Engineer: The target is a diacylglycerol/lipid kinase family protein from Weissella confusa.

Target sequence: MAKKMHYTFFVNPAARSGKSMVVWGEVEQFLKSTGVAFDSRLSTAPGELRKWAYQYAKYEDSADRQLVVVGGDGSLNEVINGLLLIQKEVSHWLIFQRDQETILHVLTVSQGRL

Starting nanobody, numbered sequentially along the chain: QVQLQESGGGLVQAGGSLRLSCAASGTTFNIFYTGWYRQAPGKERELVASIISSGTTDYADSVKGRFTISRDNAKNTVYLQMNSLKPEDTAVYYCAVLRISFSGGILAKSYWGQGTQVTVSS

In silico complex, binder last:
Amino acid sequence: MAKKMHYTFFVNPAARSGKSMVVWGEVEQFLKSTGVAFDSRLSTAPGELRKWAYQYAKYEDSADRQLVVVGGDGSLNEVINGLLLIQKEVSHWLIFQRDQETILHVLTVSQGRL
Amino acid sequence: QVQLQESGGGLVQAGGSLRLSCAASGTTFNIFYTGWYRQAPGKERELVASIISSGTTDYADSVKGRFTISRDNAKNTVYLQMNSLKPEDTAVYYCAVLRISFSGGILAKSYWGQGTQVTVSS
């Protein structure tokens, strides 16, 4: 049986000279068309991704959720910084390479249940 | 399997300098991210500095201008140069790395060091 997943997207719309917003638009349209459960947060200031990642790792993560980062290397770095503030032994995450540039990242946070 | 060896901690007077090292051994290729974190007694762990494979760095506001993170790929070692140390910098400092595998998909795994004590006296 396929597990029903909920995807949380952290999006930096300014990343990659605005390309992250274009990619997000395409991804969002696809998600809506398939009925996949998701939510999204679009950053407006430096440091927001790190704060959201910390909150996500501490309060929101579960076996049925996946975190996806839409942005560049700096956006991914912020998210990792926030996730690792939570002291867990093992973290698993996925990176999807969408184009020639890696601007869509998929992270799965494990809270030690795996 | 990545093993991390932290070194360079110790006791230093305010205004002094220390350099922490995080040496990685074992399966060390594709280490994507290295971060330094610290935790003082009775406080939550906090990010100090991080560096990813592209060279992009990040720093906590409280250490900007005083601390510098750098990487020596030949030695599989990441350094944290700490200058102008203050008593507030007293903490156990932890190194964390994230290694990415591309075999059969993309898998990332995190590894933590045991920590090294930094004590800054006034």

Analyst: Every structure and outcome here is a model's prediction, not an experimental measurement.

Engineer: Suppose the starting binder acquires Ile52Phe. Which way would binding move?

Analyst: Downward, by the prediction. The binder's Ile52, in CDR2, rests against the target's Asp73 and Asn77, whereas the phenylalanine mutant has no reliable placement. A rigid ring may be too bulky there. We keep isoleucine.

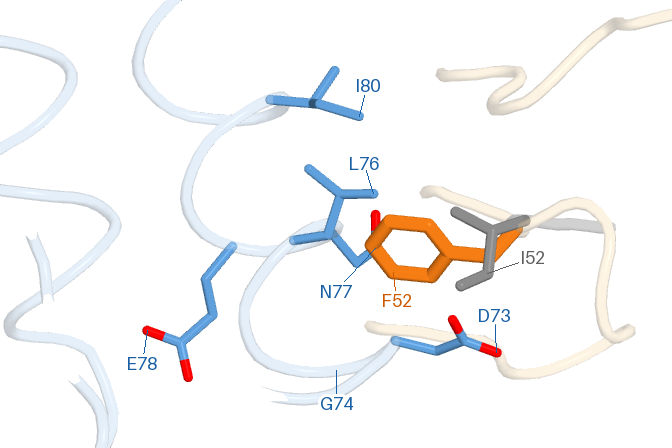
Ile52Phe laid onto the earlier pose near target Asp73, Leu76 and Asn77, with the old side chain gray, the new one orange and target residues blue. These views use one predicted model apiece and draw its polar contacts as dashes; the text counts only contacts that most of the models share.

Engineer: Any binding penalty from Ile31Phe, in CDR1?

Analyst: None predicted, and no bonus either. Neither side chain keeps a steady hold on the target, which may explain the indifference, although the binder's Phe32 and Ile106 lose contact with target Ile80 and Leu94, respectively. Ile31 stays.

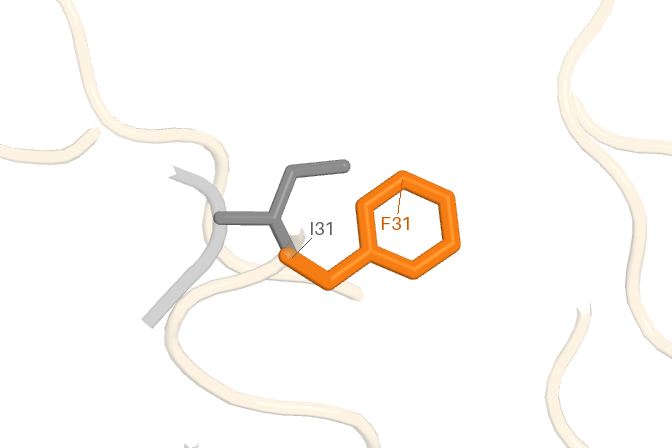
Ile31Phe, with no target residue near enough to draw.

Engineer: Quick check on Ser50Asn: gain, loss or wash?

Analyst: A predicted loss. The binder's Ser50, in CDR2, hydrogen-bonds to target Asn77 and Asn81. Asparagine can form such bonds too, yet the model cannot place this mutant with confidence. The spot probably suits a short hydroxyl better than a longer amide, so serine remains.

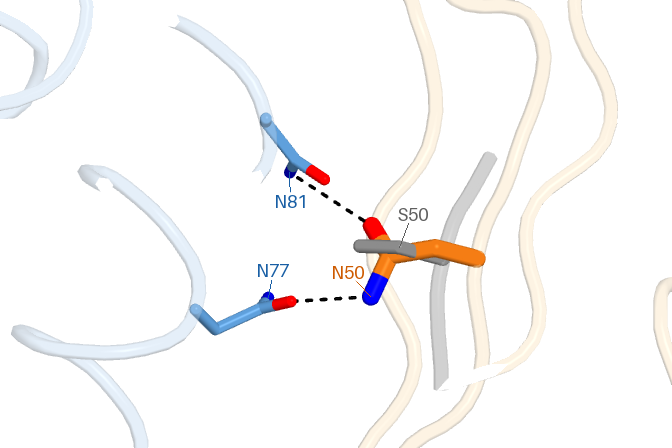
Ser50Asn beside target Asn77 and Asn81.

Engineer: Does Tyr33Leu help or hurt?

Analyst: It hurts, as modelled. The binder's Tyr33, in CDR1, lies against target Ile80, Asn81 and Leu84 and hydrogen-bonds to that asparagine. Leucine is hydrophobic but offers neither the broad ring nor the hydroxyl, which may be why its pose is uncertain. We keep tyrosine.

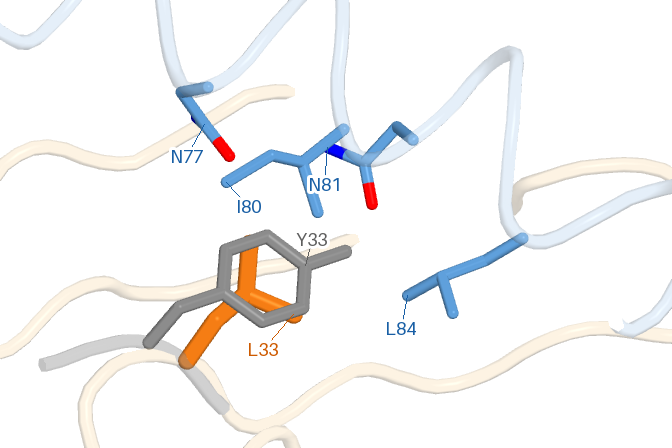
Tyr33Leu with target Asn77, Ile80, Asn81 and Leu84.

Engineer: If we put Leu107Arg into CDR3, where does binding go?

Analyst: Sharply upward in the prediction, making this the best design so far. The binder's Leu107 leans on target His92, while arginine only grazes target Leu94. Elsewhere, binder Phe32 reaches target Asp73, binder Arg45 hydrogen-bonds to the backbone of target Leu84, and binder Ile106 trades target Leu94 for Gln97. Binder Ser54 loses its hydrogen bond to target Asp73.

Arginine's own contact doesn't explain so large a gain. Perhaps a charged side chain, comfortable in water, lets the loop settle differently.

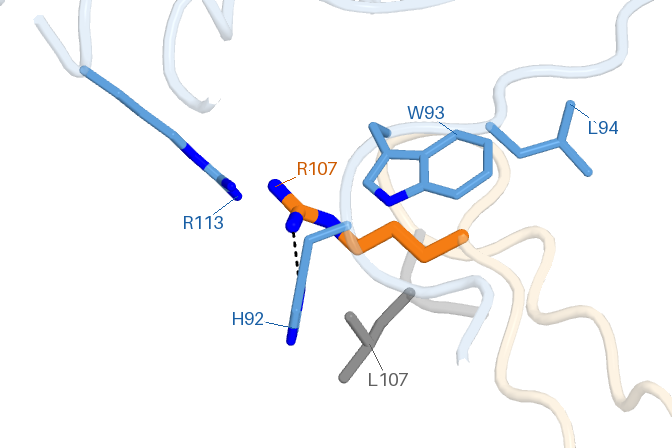
Leu107Arg near target His92, Trp93, Leu94 and Arg113.

Engineer: Is there a cost to adding Ser54Arg, in CDR2?

Analyst: No computed cost, and no benefit. The binder's Ser54 now only brushes target Asp73. Arginine lies against that aspartate and forms a salt bridge with it, but also comes near the target's Arg98, so attraction and repulsion may cancel. Binder Thr56 gains contact with target Asp73 while binder Phe32 loses it. Serine stays.

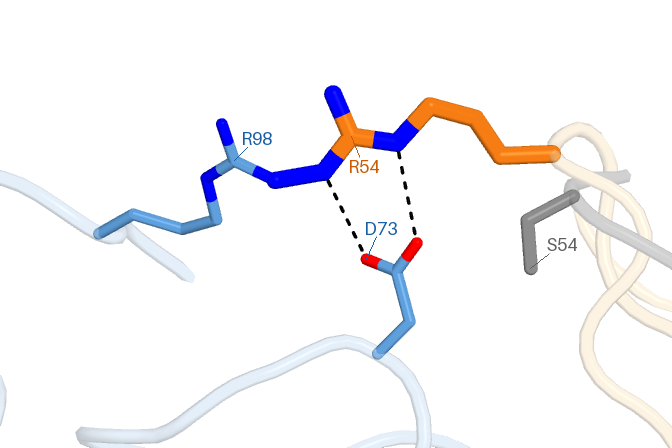
Ser54Arg with target Asp73 and Arg98.

Engineer: Ser54Gln, Asp58Arg and Ile100Thr together: gain, loss or wash?

Analyst: A loss, the model says, so none is kept. In CDR2, Gln54 hydrogen-bonds to target Arg98, and position 58 exchanges a hydrogen bond to target Asn81 for a salt bridge with target Glu78. In CDR3, Thr100 gives up isoleucine's faint touch on target Leu76.

The binder's Tyr33 also loses its bond and packing with target Asn81, though binder Tyr37 gains a bond there. Disturbing that network may outweigh the new salt bridge, but no single swap can be blamed.

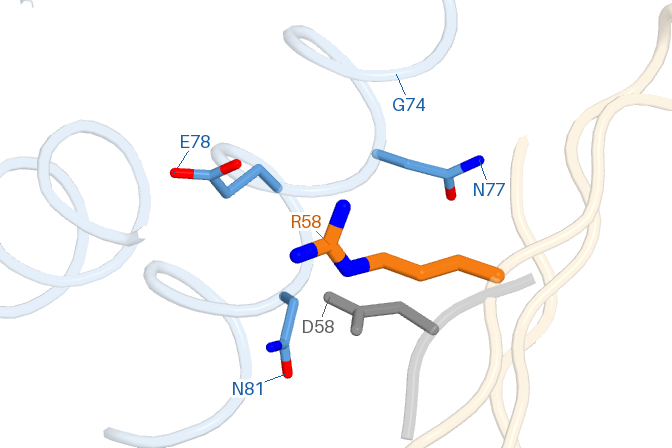
Asp58Arg near target Asn77, Glu78 and Asn81.

Engineer: Do Ser54Leu, Ile106Phe and Ser110Ala help or hurt as a set?

Analyst: They are predicted to hurt, and we drop them. The binder's Leu54 finds no steady partner. In CDR3, position 106 moves from the target's Phe96 and Gln97 to its Thr102 and Val106. Binder Ser110 rests on target Val90 and hydrogen-bonds to its backbone, whereas alanine only skims that region. Binder Arg45 also nears the like-charged target Lys88. The lost hydrogen bond could matter, but the effects are entangled.

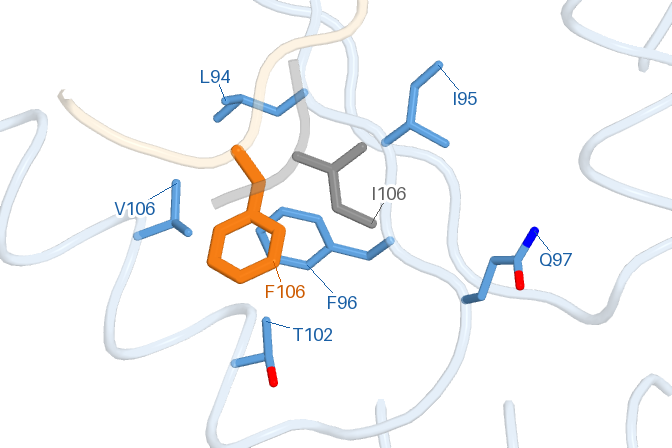
Ile106Phe with target Phe96, Gln97, Thr102 and Val106.

Engineer: Imagine the best design so far takes Ile52Val, Ser54Asp and Ser110His. Which direction then?

Analyst: Most likely downward, so these are left out. The modelled pose shifts: binder position 52 leaves target Asp73 and Asn77 for Glu26, binder Asp54 grazes target Glu26 and Gln29, and binder His110 has no lasting contact in place of serine's bond to target Val90. Aspartate might be unwelcome beside the target's acidic Asp73, though this mutant cannot isolate that.

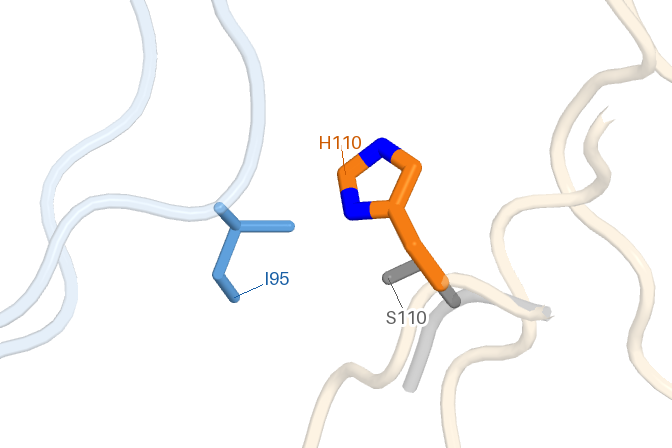
Ser110His near target Ile95, with the old binder laid onto the new pose.

Engineer: Any penalty from Tyr33Asp?

Analyst: Yes, a large predicted one, and we reject it. The binder's tyrosine covers target Asn77, Ile80, Asn81 and Leu84 and bonds to Asn81. With aspartate, no trustworthy pose emerges. A short, charged side chain probably cannot cover that partly hydrophobic patch, and is costly to bury.

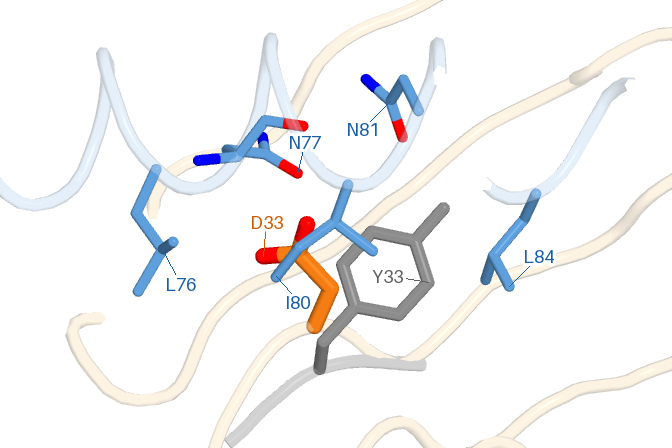
Tyr33Asp laid onto the earlier pose near target Asn77, Ile80, Asn81 and Leu84.

Engineer: How about Phe102Pro, in CDR3: gain, loss or wash?

Analyst: A computed gain, and it becomes the best design so far. The contacts don't explain it. Neither residue steadily meets the target, and the binder's Phe32, Ile106 and Ser110 lose packing against target Asp73, Gln97 and Val90, respectively. Proline restricts the backbone, so it may favor a useful loop shape.

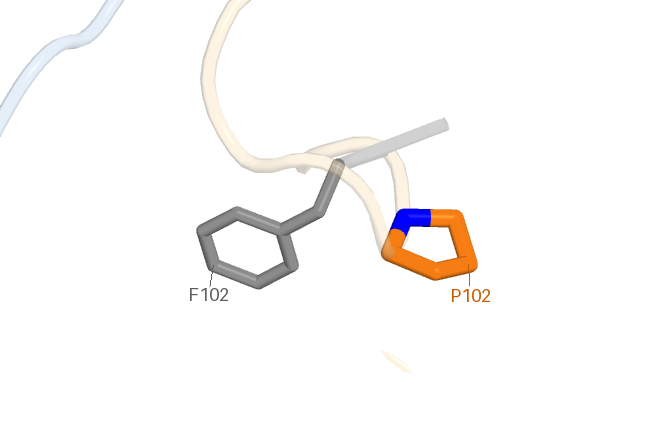
Phe102Pro, with no target residue within drawing range.

Engineer: Does Phe32Met, in CDR1, help or hurt?

Analyst: Neither, in the prediction. The binder's Phe32 touches target Leu76 and Ile80, and methionine retains only Leu76. A flexible hydrophobic side chain apparently does enough here, but we stay with phenylalanine.

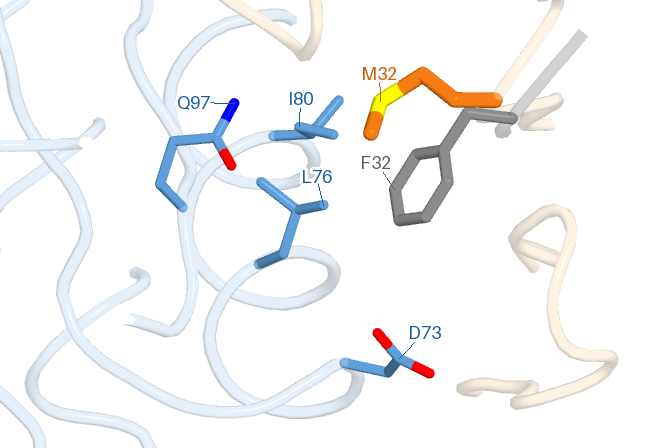
Phe32Met with target Asp73, Leu76, Ile80 and Gln97.

Engineer: Say CDR3 acquires Gly105Met, Ala108Asn and Ser110Gln. Which way does binding move?

Analyst: Upward, as modelled, and all three enter the best design so far. The binder's Gly105 and Ala108 hardly reach the target. Now Met105 sits against target Val106, while Asn108 bonds to the backbone of target Ser91 and rests on target Trp93. Binder position 110 exchanges a bond to the backbone of target Lys88 for one to that of Ile86, and adds packing against target Leu84.

The binder's Leu98, Ile106 and Trp112 gain contacts too, although its Arg45 and Trp112 lose bonds to the target's backbone. Longer side chains plausibly fill gaps, with the amides suiting the loop's exposed backbone, but the credit belongs to the set.

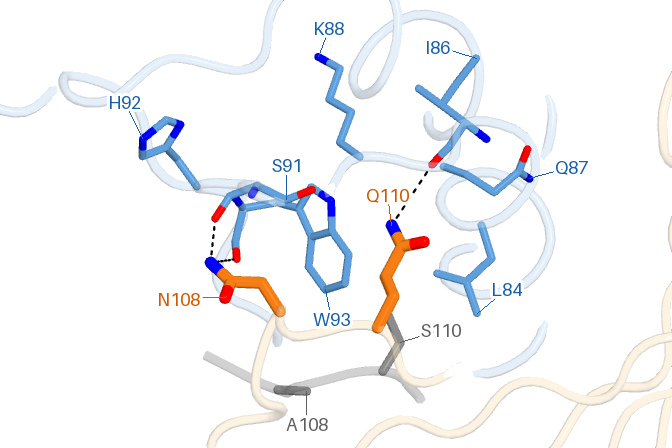
Ser110Gln and Ala108Asn near target Leu84, Ile86, Lys88, Ser91 and Trp93.

Engineer: Does Lys109His, also in CDR3, carry a penalty?

Analyst: It does in the prediction, so lysine stays. The binder's Lys109 just brushes target Glu89, and histidine makes no steady contact. Next door, binder Asn108 loses its hold on target Ser91 and Trp93, and binder Trp112 leaves target Gln87. Lysine may help position the loop, perhaps through a loose attraction to the glutamate.

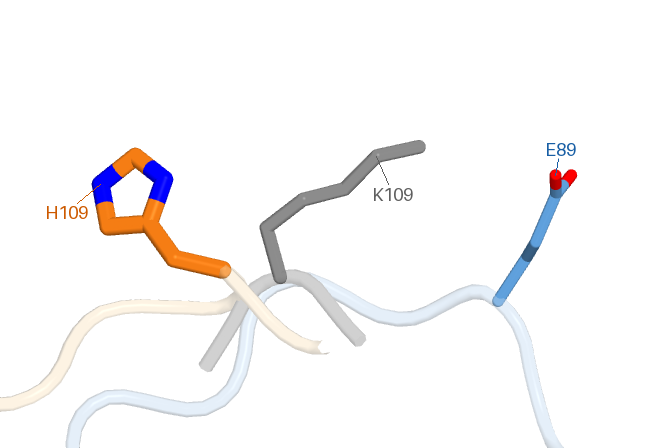
Lys109His beside target Glu89.

Engineer: And Gln110Met: gain, loss or wash?

Analyst: A modelled loss, so we keep glutamine. Methionine still meets target Leu84 and adds target Val90, but cannot replace the hydrogen bond to the backbone of target Ile86. The binder's Leu98 and Trp112 lose packing, its Ser54 loses the bond to target Asp73, and its Arg45 approaches the like-charged target Lys88. Since the two side chains are similar in length, the polar tip seems to matter.

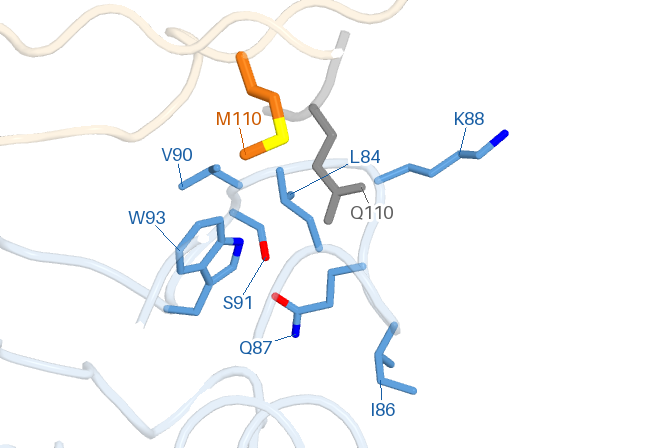
Gln110Met with target Leu84, Ile86, Lys88 and Val90.

Engineer: Would Tyr33His help or hurt?

Analyst: It is predicted to hurt badly, so tyrosine stays. Histidine keeps the bond to target Asn81 and the contact with target Ile80, even adding a bond to target Asn77. But it no longer reaches target Leu84, and neither does the binder's Leu98. Taken with leucine and aspartate, this suggests that neither hydrophobicity nor hydrogen bonding suffices alone, and that tyrosine's large ring and hydroxyl work together.

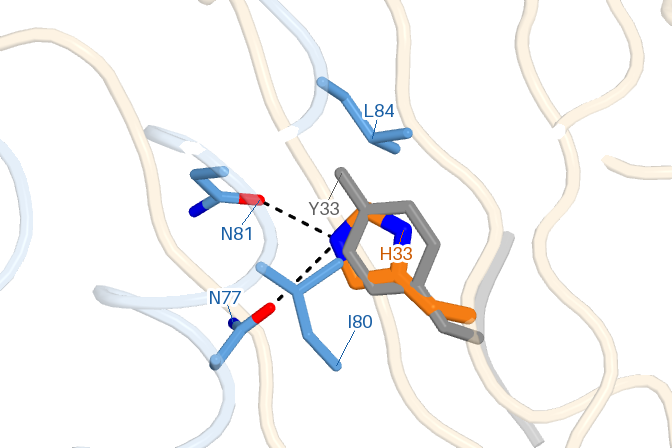
Tyr33His with target Asn77, Ile80, Asn81 and Leu84.

Engineer: If the best design so far gets Ser54Tyr, where does binding go?

Analyst: Probably nowhere; the prediction stays flat. The binder's Ser54 hydrogen-bonds to target Asp73 in this design, and tyrosine lies against it instead. Binder Gln110 gains a bond to the backbone of target Lys88. As with arginine, there seems to be room for bulk but little reward. Serine stays.

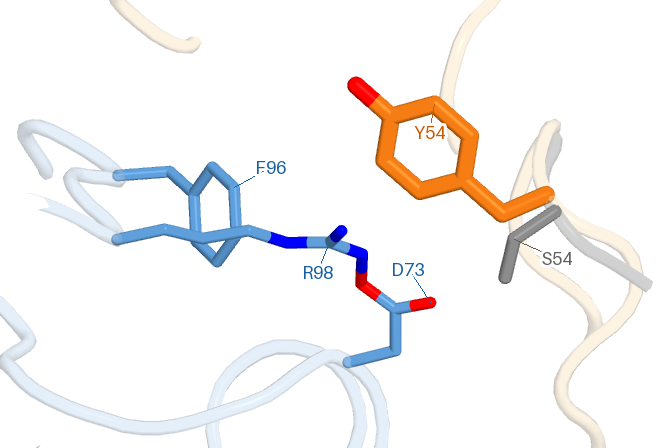
Ser54Tyr near target Asp73, Phe96 and Arg98.

Engineer: Which design comes out best overall?

Analyst: The one carrying Phe102Pro, Gly105Met, Leu107Arg, Ala108Asn and Ser110Gln, all in CDR3. It has a confidently modelled interface and is predicted to bind far better than the start.

Its sequence: QVQLQESGGGLVQAGGSLRLSCAASGTTFNIFYTGWYRQAPGKERELVASIISSGTTDYADSVKGRFTISRDNAKNTVYLQMNSLKPEDTAVYYCAVLRISPSGMIRNKQYWGQGTQVTVSS

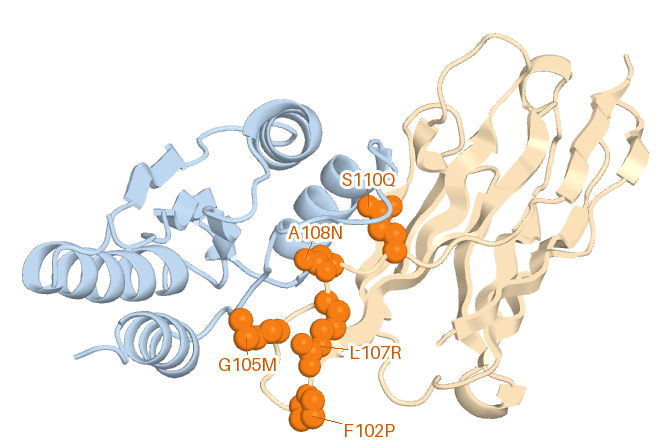
The whole final complex, with the target pale blue, the binder pale orange and side chains that differ from the start as orange spheres.

Engineer: So what does this target want from a binder?

Analyst: The predictions favor a close fit to the target's helical surface from Asp73 to Leu85. On the binder, that means tyrosine at 33 spanning target Ile80, Asn81 and Leu84, a small hydroxyl at 50 for target Asn77 and Asn81, and isoleucine at 52. The binder's Asp58 also bonds to target Asn81, while its Tyr37, Leu98, Trp112 and a hydrophobic residue at 32 cover the nonpolar side chains.

In CDR3, they favor Arg107 and Pro102, perhaps for loop shape, along with Lys109 and a glutamine at 110 that bonds to the target's backbone. Met105 and Asn108 are supported only as part of a set. Binder positions 31 and 54 tolerate the larger residues tried singly, without benefit.

They argue against shrinking or charging the binder's Tyr33, enlarging its Ser50 or Ile52, and giving up the polar tip of its Gln110. A new salt bridge or hydrogen bond is no assurance of better predicted binding, especially near a like charge or at the expense of contact with target Asn81 or Leu84.